# Substitutions in an antibody Fv directed at the HicA-like protein YcfA

The target was YcfA from Bacilli, a predicted RNA-binding protein of the HicA-like mRNA interferase family with a dsRBD-like fold. The site addressed by the antibody Fv centred on β-strands and adjoining loops, where arginines lie among exposed hydrophobic side chains.

Target sequence: MPELPNVSGKELVSALQRAGWTVRRIEGSHYIMWKDGSPPFPIPVHGNKDLRKGTLKNILQQSGLTVEELIRILGK

Starting Fv: VH: QVQLVQSGAEVKKPGSSVKVSCKASGGTFDRDAFHWVRQAPGQGLEWIGRIIPILGIANYNQKFKGRATITADKSTSTAYMELSSLRSEDTAVYYCAREANRGDEVKTYWGQGTLVTVSS VL: QIQLTQSPSSLSASVGDRVTITCSASSSITFLYWYQQKPGKAPKAWIYYGSNLASGVPSRFSGSGSGTDYTLTISSLQPEDFATYYCQQDGSTQDTFGGGTKVEIK

Modelled complex:
């Protein structure tokens, strides 16, 4: 399995926006990501702090992004 | 206490532009969604667009893309909607609406409305 | 862009009647809202996420539905319920409103 990269919530929000997702609203520290035809899901954003790997994995599953696609979008 | 106060009524000539302001108080200006909605006399509600100020990017009803510009100024806690190339069909009351969410509850607050009249 | 069709466009009913208004979407939607608007006033948030009453909304109001078909019901119409009711869908980039349903009290 490809290794999960170190990414912040802020970086992941930006990557998802490039992949066609929209920030629908912000609830506290959570950015609610939405794409028509998909259920919305939150991304925790705490400055530049990296997401825990479990959280990142769940977001990739909910968004449908592969690790390879994420790495390409981030330029890593 | 959350409040939205809009700028006063305007009379405009066709081909000109109008910029309506919406001053927000209370809550967290940067993170709330600000919507613009209009209502022509005797007609229904029509969505123009929205912005979340911290993101700075607006989404627009395709009908208004190219004519509407939605912005926000954090320093004054004010959202703006500018509509250019005005026509008589743009005569309407223009509302701002603030969407604030706390946990599972959605709260939406509306400004008092701004009448824009477009006539020769 | 999703179109919302409200039915009926207007109705008249007596105090105490059960009133049902519908909102049908051209394709499946996730978030549906209802607003109440009285003449000369801004709209008021009424129902969010299809079925949740906004703060201060009387319990005689209810919302139901999913996918493409949604309803707002008033179990026992009161004189203060005279208003126009709008549904709204909330999309990732585009929102739309229904055409409205005017409720008149006989």
């Amino acid at each position: 399995m490809p290794e999960l990269p170190n990414v912040s919530g802020k970086e992941l929000v930006s990557a998802l926006q490039r992949a066609g997702w929209t920030v629908r609203r912000i609830e506290g520290s959570h950015y609610i990501m939405w794409k028509d035809g998909s259920p919305p899901f939150p991304i925790p954003v705490h400055g530049n702090k990296d997401l825990r790997k479990g959280t990142l994995k769940n977001i990739l599953q909910q968004s449908g992004l592969t690790v390879e696609e994420l790495i390409r979008i981030l330029g890593k | 206490q959350v409040q939205l106060v809009q700028s006063g009524a305007e009379v405009k000539k066709p081909g000109s532009s109008v910029k309506v302001s919406c001053k927000a108080s209370g809550g967290t200006f940067d993170r709330d969604a600000f919507h613009w909605v209009r209502q022509a006399p005797g007609q229904g509600l029509e969505w123009i667009g929205r912005i979340i100020p911290i993101l700075g990017i607006a989404n627009y009803n395709q009908k208004f893309k190219g004519r509407a510009t939605i912005t926000a100024d954090k320093s004054t806690s004010t959202a703006y909607m500018e509509l250019s190339s005005l026509r008589s069909e743009d005569t309407a009351v223009y509302y701002c609406a603030r969407e604030a969410n706390r946990g599972d509850e959605v709260k939406t607050y509306w400004g008092q409305g701004t009448l824009v009249t477009v006539s020769s | 862009q999703i179109q919302l069709t409200q039915s009926p466009s207007s109705l008249s009913a007596s105090v105490g009647d059960r009133v049902t208004i519908t909102c049908s979407a051209s394709s499946s939607i996730t978030f549906l809202y209802w607003y109440q608007q009285k003449p000369g006033k801004a709209p008021k948030a009424w129902i969010y996420y299809g079925s949740n009453l906004a703060s201060g909304v009387p319990s005689r109001f209810s919302g139901s539905g999913s996918g493409t078909d949604y309803t707002l019901t008033i179990s026992s119409l009161q004189p203060e319920d005279f208003a126009t009711y709008y549904c709204q869908q909330d999309g990732s980039t585009q929102d739309t409103f229904g055409g409205g349903t005017k409720v008149e009290i006989k």

Residues are numbered sequentially along each chain, not by an antibody convention. All structures and effects on binding were computed, and none was measured.

In the starting model, target R24 formed salt bridges with heavy-chain E99 and light-chain D90. Heavy-chain R31, I52, L55 and N101 lay along the target segment from V23 to E27, while light-chain F31, D90 and S92 gathered around target W34. Each design was made from, and compared with, the best one so far, termed the incumbent.

## 1. Heavy-chain L55Y

Heavy-chain L55Y was predicted to bind far worse than the starting Fv. The CDR-H2 leucine had rested against target V23, whereas the tyrosine variant could not be placed reliably. A longer, rigid ring ending in a hydroxyl may fit this hydrophobic patch poorly.

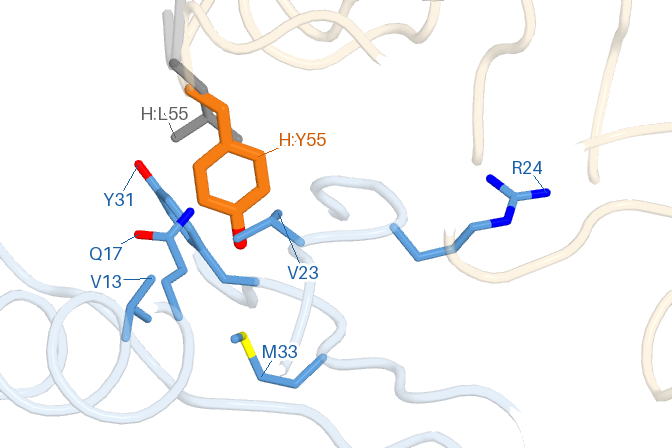
Heavy-chain L55Y laid onto the earlier pose near target V13, V23 and Y31, with the old side chain gray, the new one orange and target residues blue. The close-ups each come from a single predicted structure, whose polar contacts are dashed; some don't hold up in repeat predictions, and the text doesn't count them.

## 2. Heavy-chain A100E

Heavy-chain A100E was expected to enhance affinity, and this design became the incumbent. Neither residue at this CDR-H3 position contacted the target steadily, which suggests an indirect effect. Heavy-chain R31 gained a hydrogen bond to the backbone of target G28. Target R24 lost its salt bridge with heavy-chain E99, but acquired packing from light-chain F31 and a hydrogen bond from light-chain Y49.

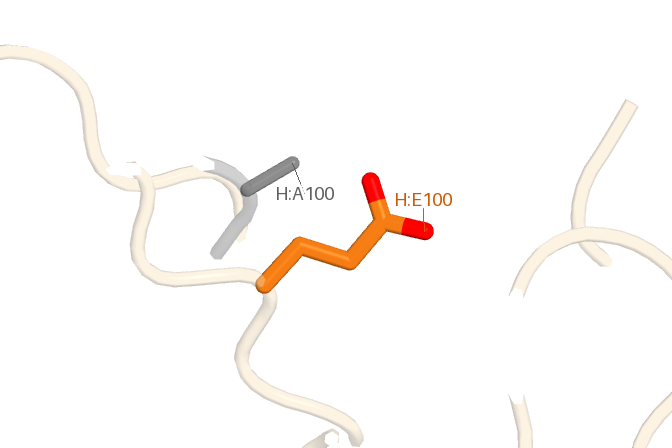
Heavy-chain A100E, with no target residue near enough to be drawn.

## 3. Heavy-chain N101Q

With heavy-chain N101Q, predicted binding was much weaker. The CDR-H3 asparagine had lain against target R25, and glutamine yielded no dependable complex. Because both carry an amide, the additional methylene is a plausible source of the misfit.

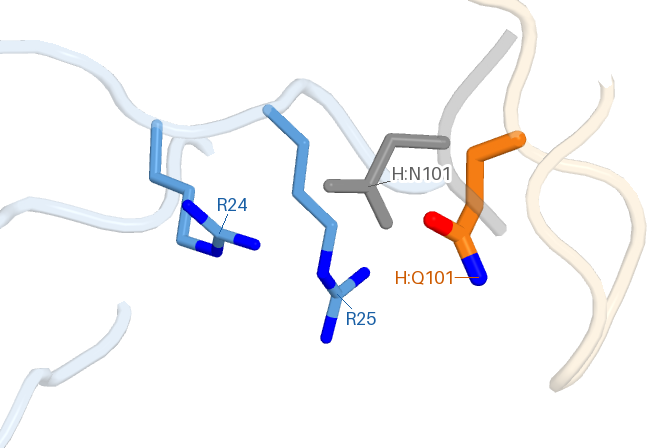
Heavy-chain N101Q laid onto the earlier pose beside target R24 and R25.

## 4. Heavy-chain R31V + light-chain D90Y + S92W

Heavy-chain R31V + light-chain D90Y + S92W underperformed severely in silico, and the binding mode became uncertain. Heavy-chain R31, in CDR-H1, had contacted target I26 and G28. In CDR-L3, D90 had paired with target R24, while S92 had fitted against target W34 and K35 and hydrogen-bonded to T22 and D36. Aromatic replacements would remove the salt bridge and could crowd this polar network, but the loss cannot be assigned to any single substitution.

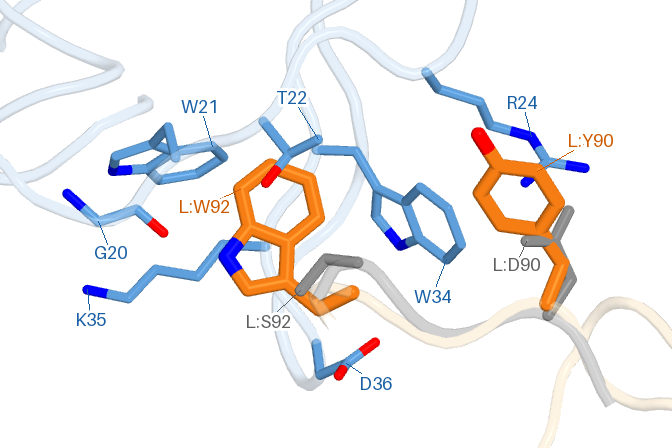
Light-chain D90Y + S92W laid onto the earlier pose near target T22, R24, W34, K35 and D36.

## 5. Heavy-chain N101L

Heavy-chain N101L was expected to reduce affinity. Leucine retained the asparagine's contact with target R25 and also reached E27. Elsewhere, heavy-chain I52 gained packing against target R25 and I26, as did light-chain F31 against target P40. These additions do not explain the decline, although in this pose the nonpolar leucine had charged neighbours that may have suited it poorly.

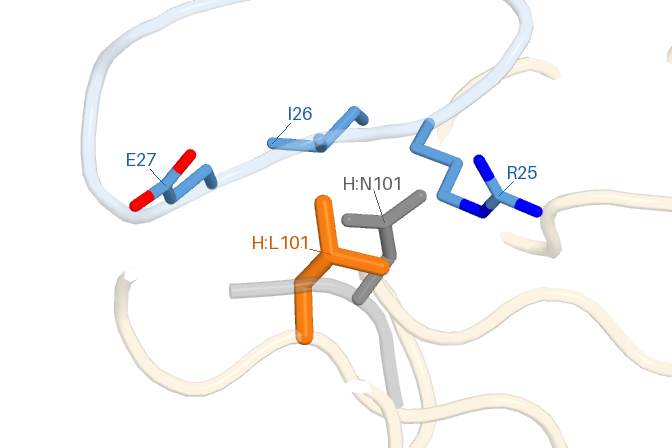
Heavy-chain N101L near target R25, I26 and E27, with the old binder laid onto the new pose.

## 6. Heavy-chain R31T

Heavy-chain R31T was predicted to be very harmful to the incumbent. Arginine had lain against target I26 and donated a hydrogen bond to the G28 backbone, whereas the threonine variant found no convincing orientation. With the Fv seated as it was, the shorter side chain probably could not span the same distance.

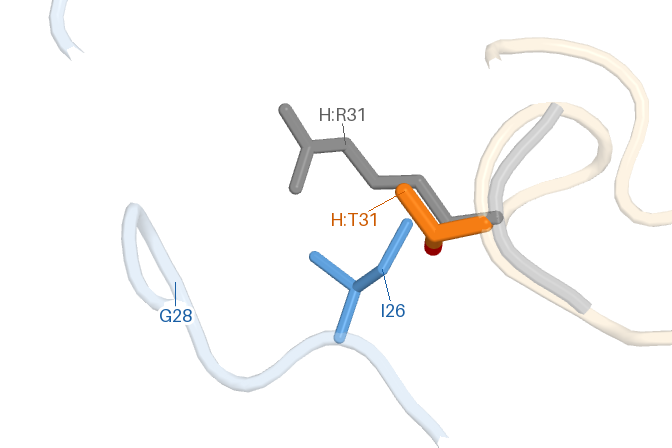
Heavy-chain R31T beside target I26 and G28.

## 7. Heavy-chain V106P

The design carrying heavy-chain V106P was predicted to bind worse. Neither valine nor proline held a stable target contact, yet the Fv shifted, perhaps because proline constrained the CDR-H3 backbone. Target R24 lost its contacts with light-chain F31, Y33 and Y49, regained the salt bridge with heavy-chain E99 and came up against heavy-chain R50. The lost contacts and the proximity of like charges may have outweighed the restored ion pair.

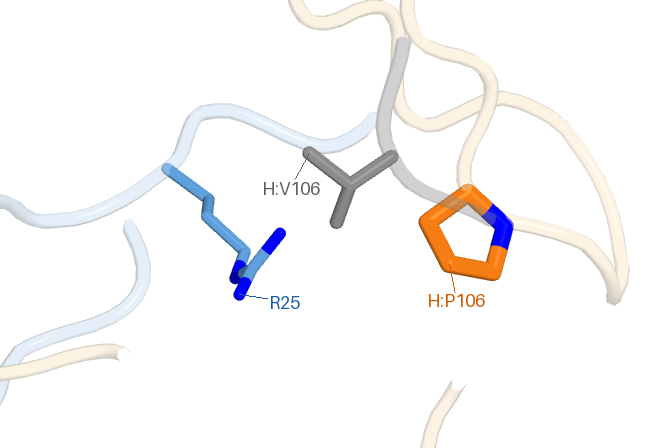
Heavy-chain V106P with target R25.

## 8. Heavy-chain R31E

Predicted binding was far weaker after heavy-chain R31E, and the complex could not be modelled with confidence. Glutamate has less reach for packing against target I26, and its carboxylate cannot donate the hydrogen bond that arginine made to the G28 backbone. Either difference could have contributed.

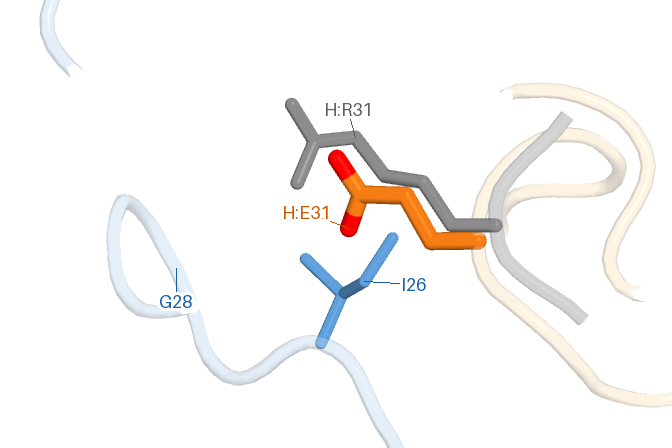
Heavy-chain R31E near target I26 and G28.

## 9. Heavy-chain R50L

Heavy-chain R50L was expected to reduce affinity sharply. This CDR-H2 arginine had only grazed target T22, so its contacts do not account for the variant's lack of a reliable pose. It may instead have supported the neighbouring binder loops.

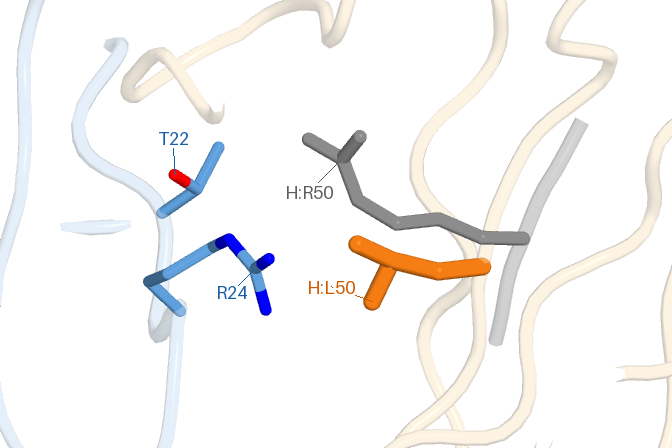
Heavy-chain R50L with target T22 and R24.

## 10. Heavy-chain L55W

Heavy-chain L55W underperformed the incumbent by a wide margin in silico. Leucine had nestled against target V23 and Y31, while tryptophan left the placement of the Fv unresolved. Together with L55Y, this suggests that the patch accommodates an aliphatic side chain more readily than a large aromatic one.

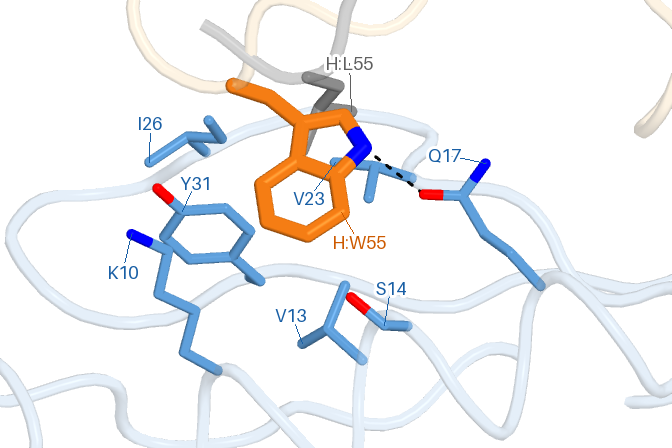
Heavy-chain L55W among target residues including V13, Q17, V23, I26 and Y31.

## 11. Heavy-chain N101Q + light-chain F31W + G91F

The combination heavy-chain N101Q + light-chain F31W + G91F was predicted to bind much worse and gave no trustworthy complex. Previously, heavy-chain N101 had contacted target R25, light-chain F31 in CDR-L1 had covered target R24 and W34, and light-chain G91 in CDR-L3 had brushed target W34 and D36. Extra bulk may have crowded this surface, but N101Q had been very harmful alone, so the light-chain effects remain unknown.

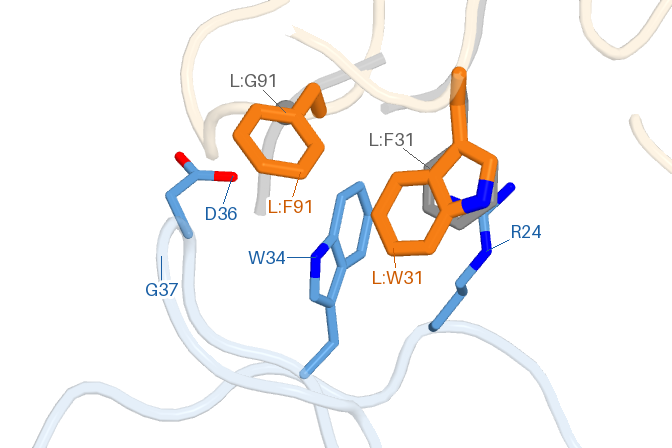
Light-chain F31W + G91F laid onto the earlier pose near target R24, W34, D36 and G37.

## 12. Heavy-chain R50H

Heavy-chain R50H was predicted to be strongly harmful, leaving no well-defined binding mode. Arginine's marginal contact with target T22 again offered little explanation. Histidine, like leucine, is shorter and largely uncharged, so length, charge or both may matter here.

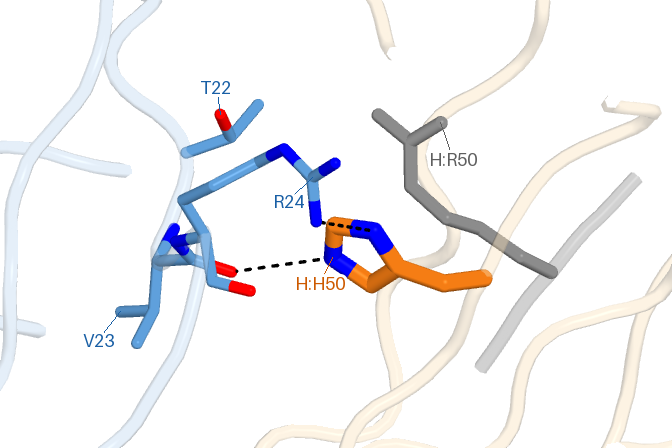
Heavy-chain R50H beside target T22, V23 and R24.

## 13. Heavy-chain R31K + I52L + light-chain S92G

A large reduction in affinity was expected from heavy-chain R31K + I52L + light-chain S92G. The original residues had engaged target I26 and G28, target V23, and the region around target D36, respectively, and no credible pose survived their replacement. Lysine preserves charge and leucine hydrophobicity, but both alter shape, while glycine removes a hydroxyl and loosens the backbone. Their separate effects were not resolved.

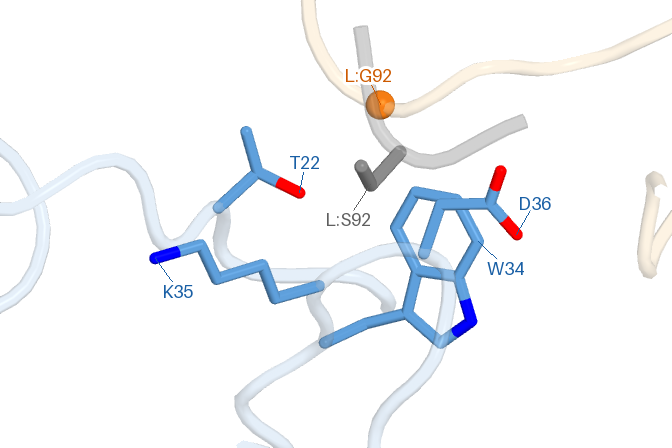
Light-chain S92G with target T22, W34, K35 and D36.

## 14. Heavy-chain N101I

Heavy-chain N101I made predicted binding much weaker. The asparagine's contact with target R25 gave way to an uncertain complex. Isoleucine fared worse than its isomer leucine, possibly because branching next to the backbone is harder for this loop to accommodate.

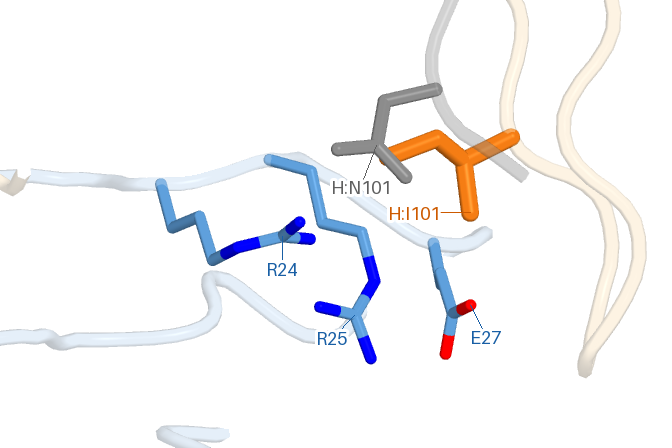
Heavy-chain N101I near target R24, R25 and E27.

## 15. Heavy-chain R31T + N101L + V106P

Heavy-chain R31T + N101L + V106P greatly outperformed the incumbent in silico and replaced it. The pose shifted, and heavy-chain L101 now lay against target I26, where asparagine had met R25. Its backbone hydrogen-bonded to target R25 and to the backbone of I26. Heavy-chain T31 kept the contact with target I26 without arginine's bond to G28, and heavy-chain P106 just reached target R25.

Elsewhere in the heavy chain, the E100 backbone gained a hydrogen bond to target R25, L55 moved from target V23 to V13, and I57 met target S14. Hydrogen bonds from light-chain Y49 to target R24 and from the light-chain S92 backbone to target T22 were lost.

Each substitution had been predicted to be harmful alone, so the gain belongs to the combination. One interpretation is that proline reshaped CDR-H3, giving leucine a hydrophobic partner in a pose that no longer needed the reach of heavy-chain R31.

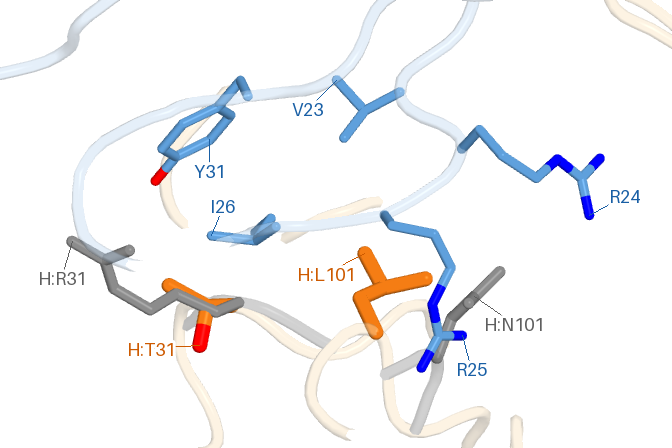
Heavy-chain R31T + N101L near target V23, R24, R25, I26 and Y31, with the old binder laid onto the new pose.

## The best design and the preferences of the target

Design 15 was the best overall, carrying heavy-chain R31T + A100E + N101L + V106P. It was predicted to bind far better than the starting Fv, and its interface was modelled with confidence.

Final Fv: VH: QVQLVQSGAEVKKPGSSVKVSCKASGGTFDTDAFHWVRQAPGQGLEWIGRIIPILGIANYNQKFKGRATITADKSTSTAYMELSSLRSEDTAVYYCAREELRGDEPKTYWGQGTLVTVSS VL: QIQLTQSPSSLSASVGDRVTITCSASSSITFLYWYQQKPGKAPKAWIYYGSNLASGVPSRFSGSGSGTDYTLTISSLQPEDFATYYCQQDGSTQDTFGGGTKVEIK

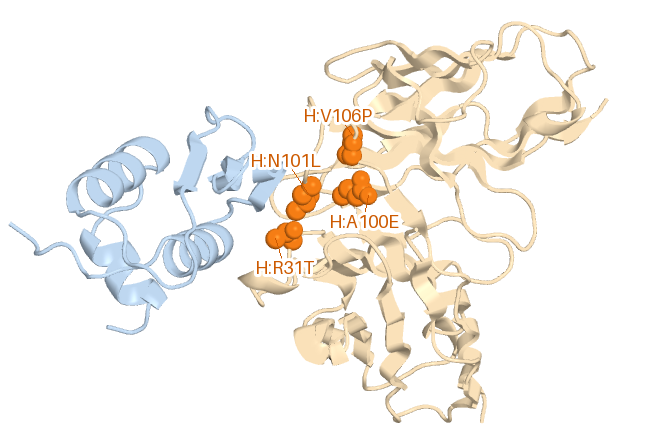
The whole final complex, with the target pale blue, the binder pale orange and the side chains that differ from the start as orange spheres.

The predictions favored different treatments of the adjacent target arginines. Target R24 was held by side chains: an acid at light-chain D90, an aromatic ring at F31 and a hydrogen-bonding tyrosine at Y33. Target R25 was held by the heavy-chain backbone from E100 to G103, which makes the shape of CDR-H3 a likely requirement.

Around them, the models favored moderately sized aliphatic residues, with heavy-chain L101 on target I26 and heavy-chain I52, I54 and L55 over target V23, Y31 and V13. A small polar residue at light-chain S92 suited target W34, K35 and D36. Heavy-chain R50, which ultimately hydrogen-bonded to target T22, was best left as arginine.

The predictions argued against large aromatics at heavy-chain position 55, against glutamine or isoleucine at 101 and, less certainly, against added bulk in CDR-L3. They favored heavy-chain T31, L101 and P106 as a set, and disfavored introducing any of them alone.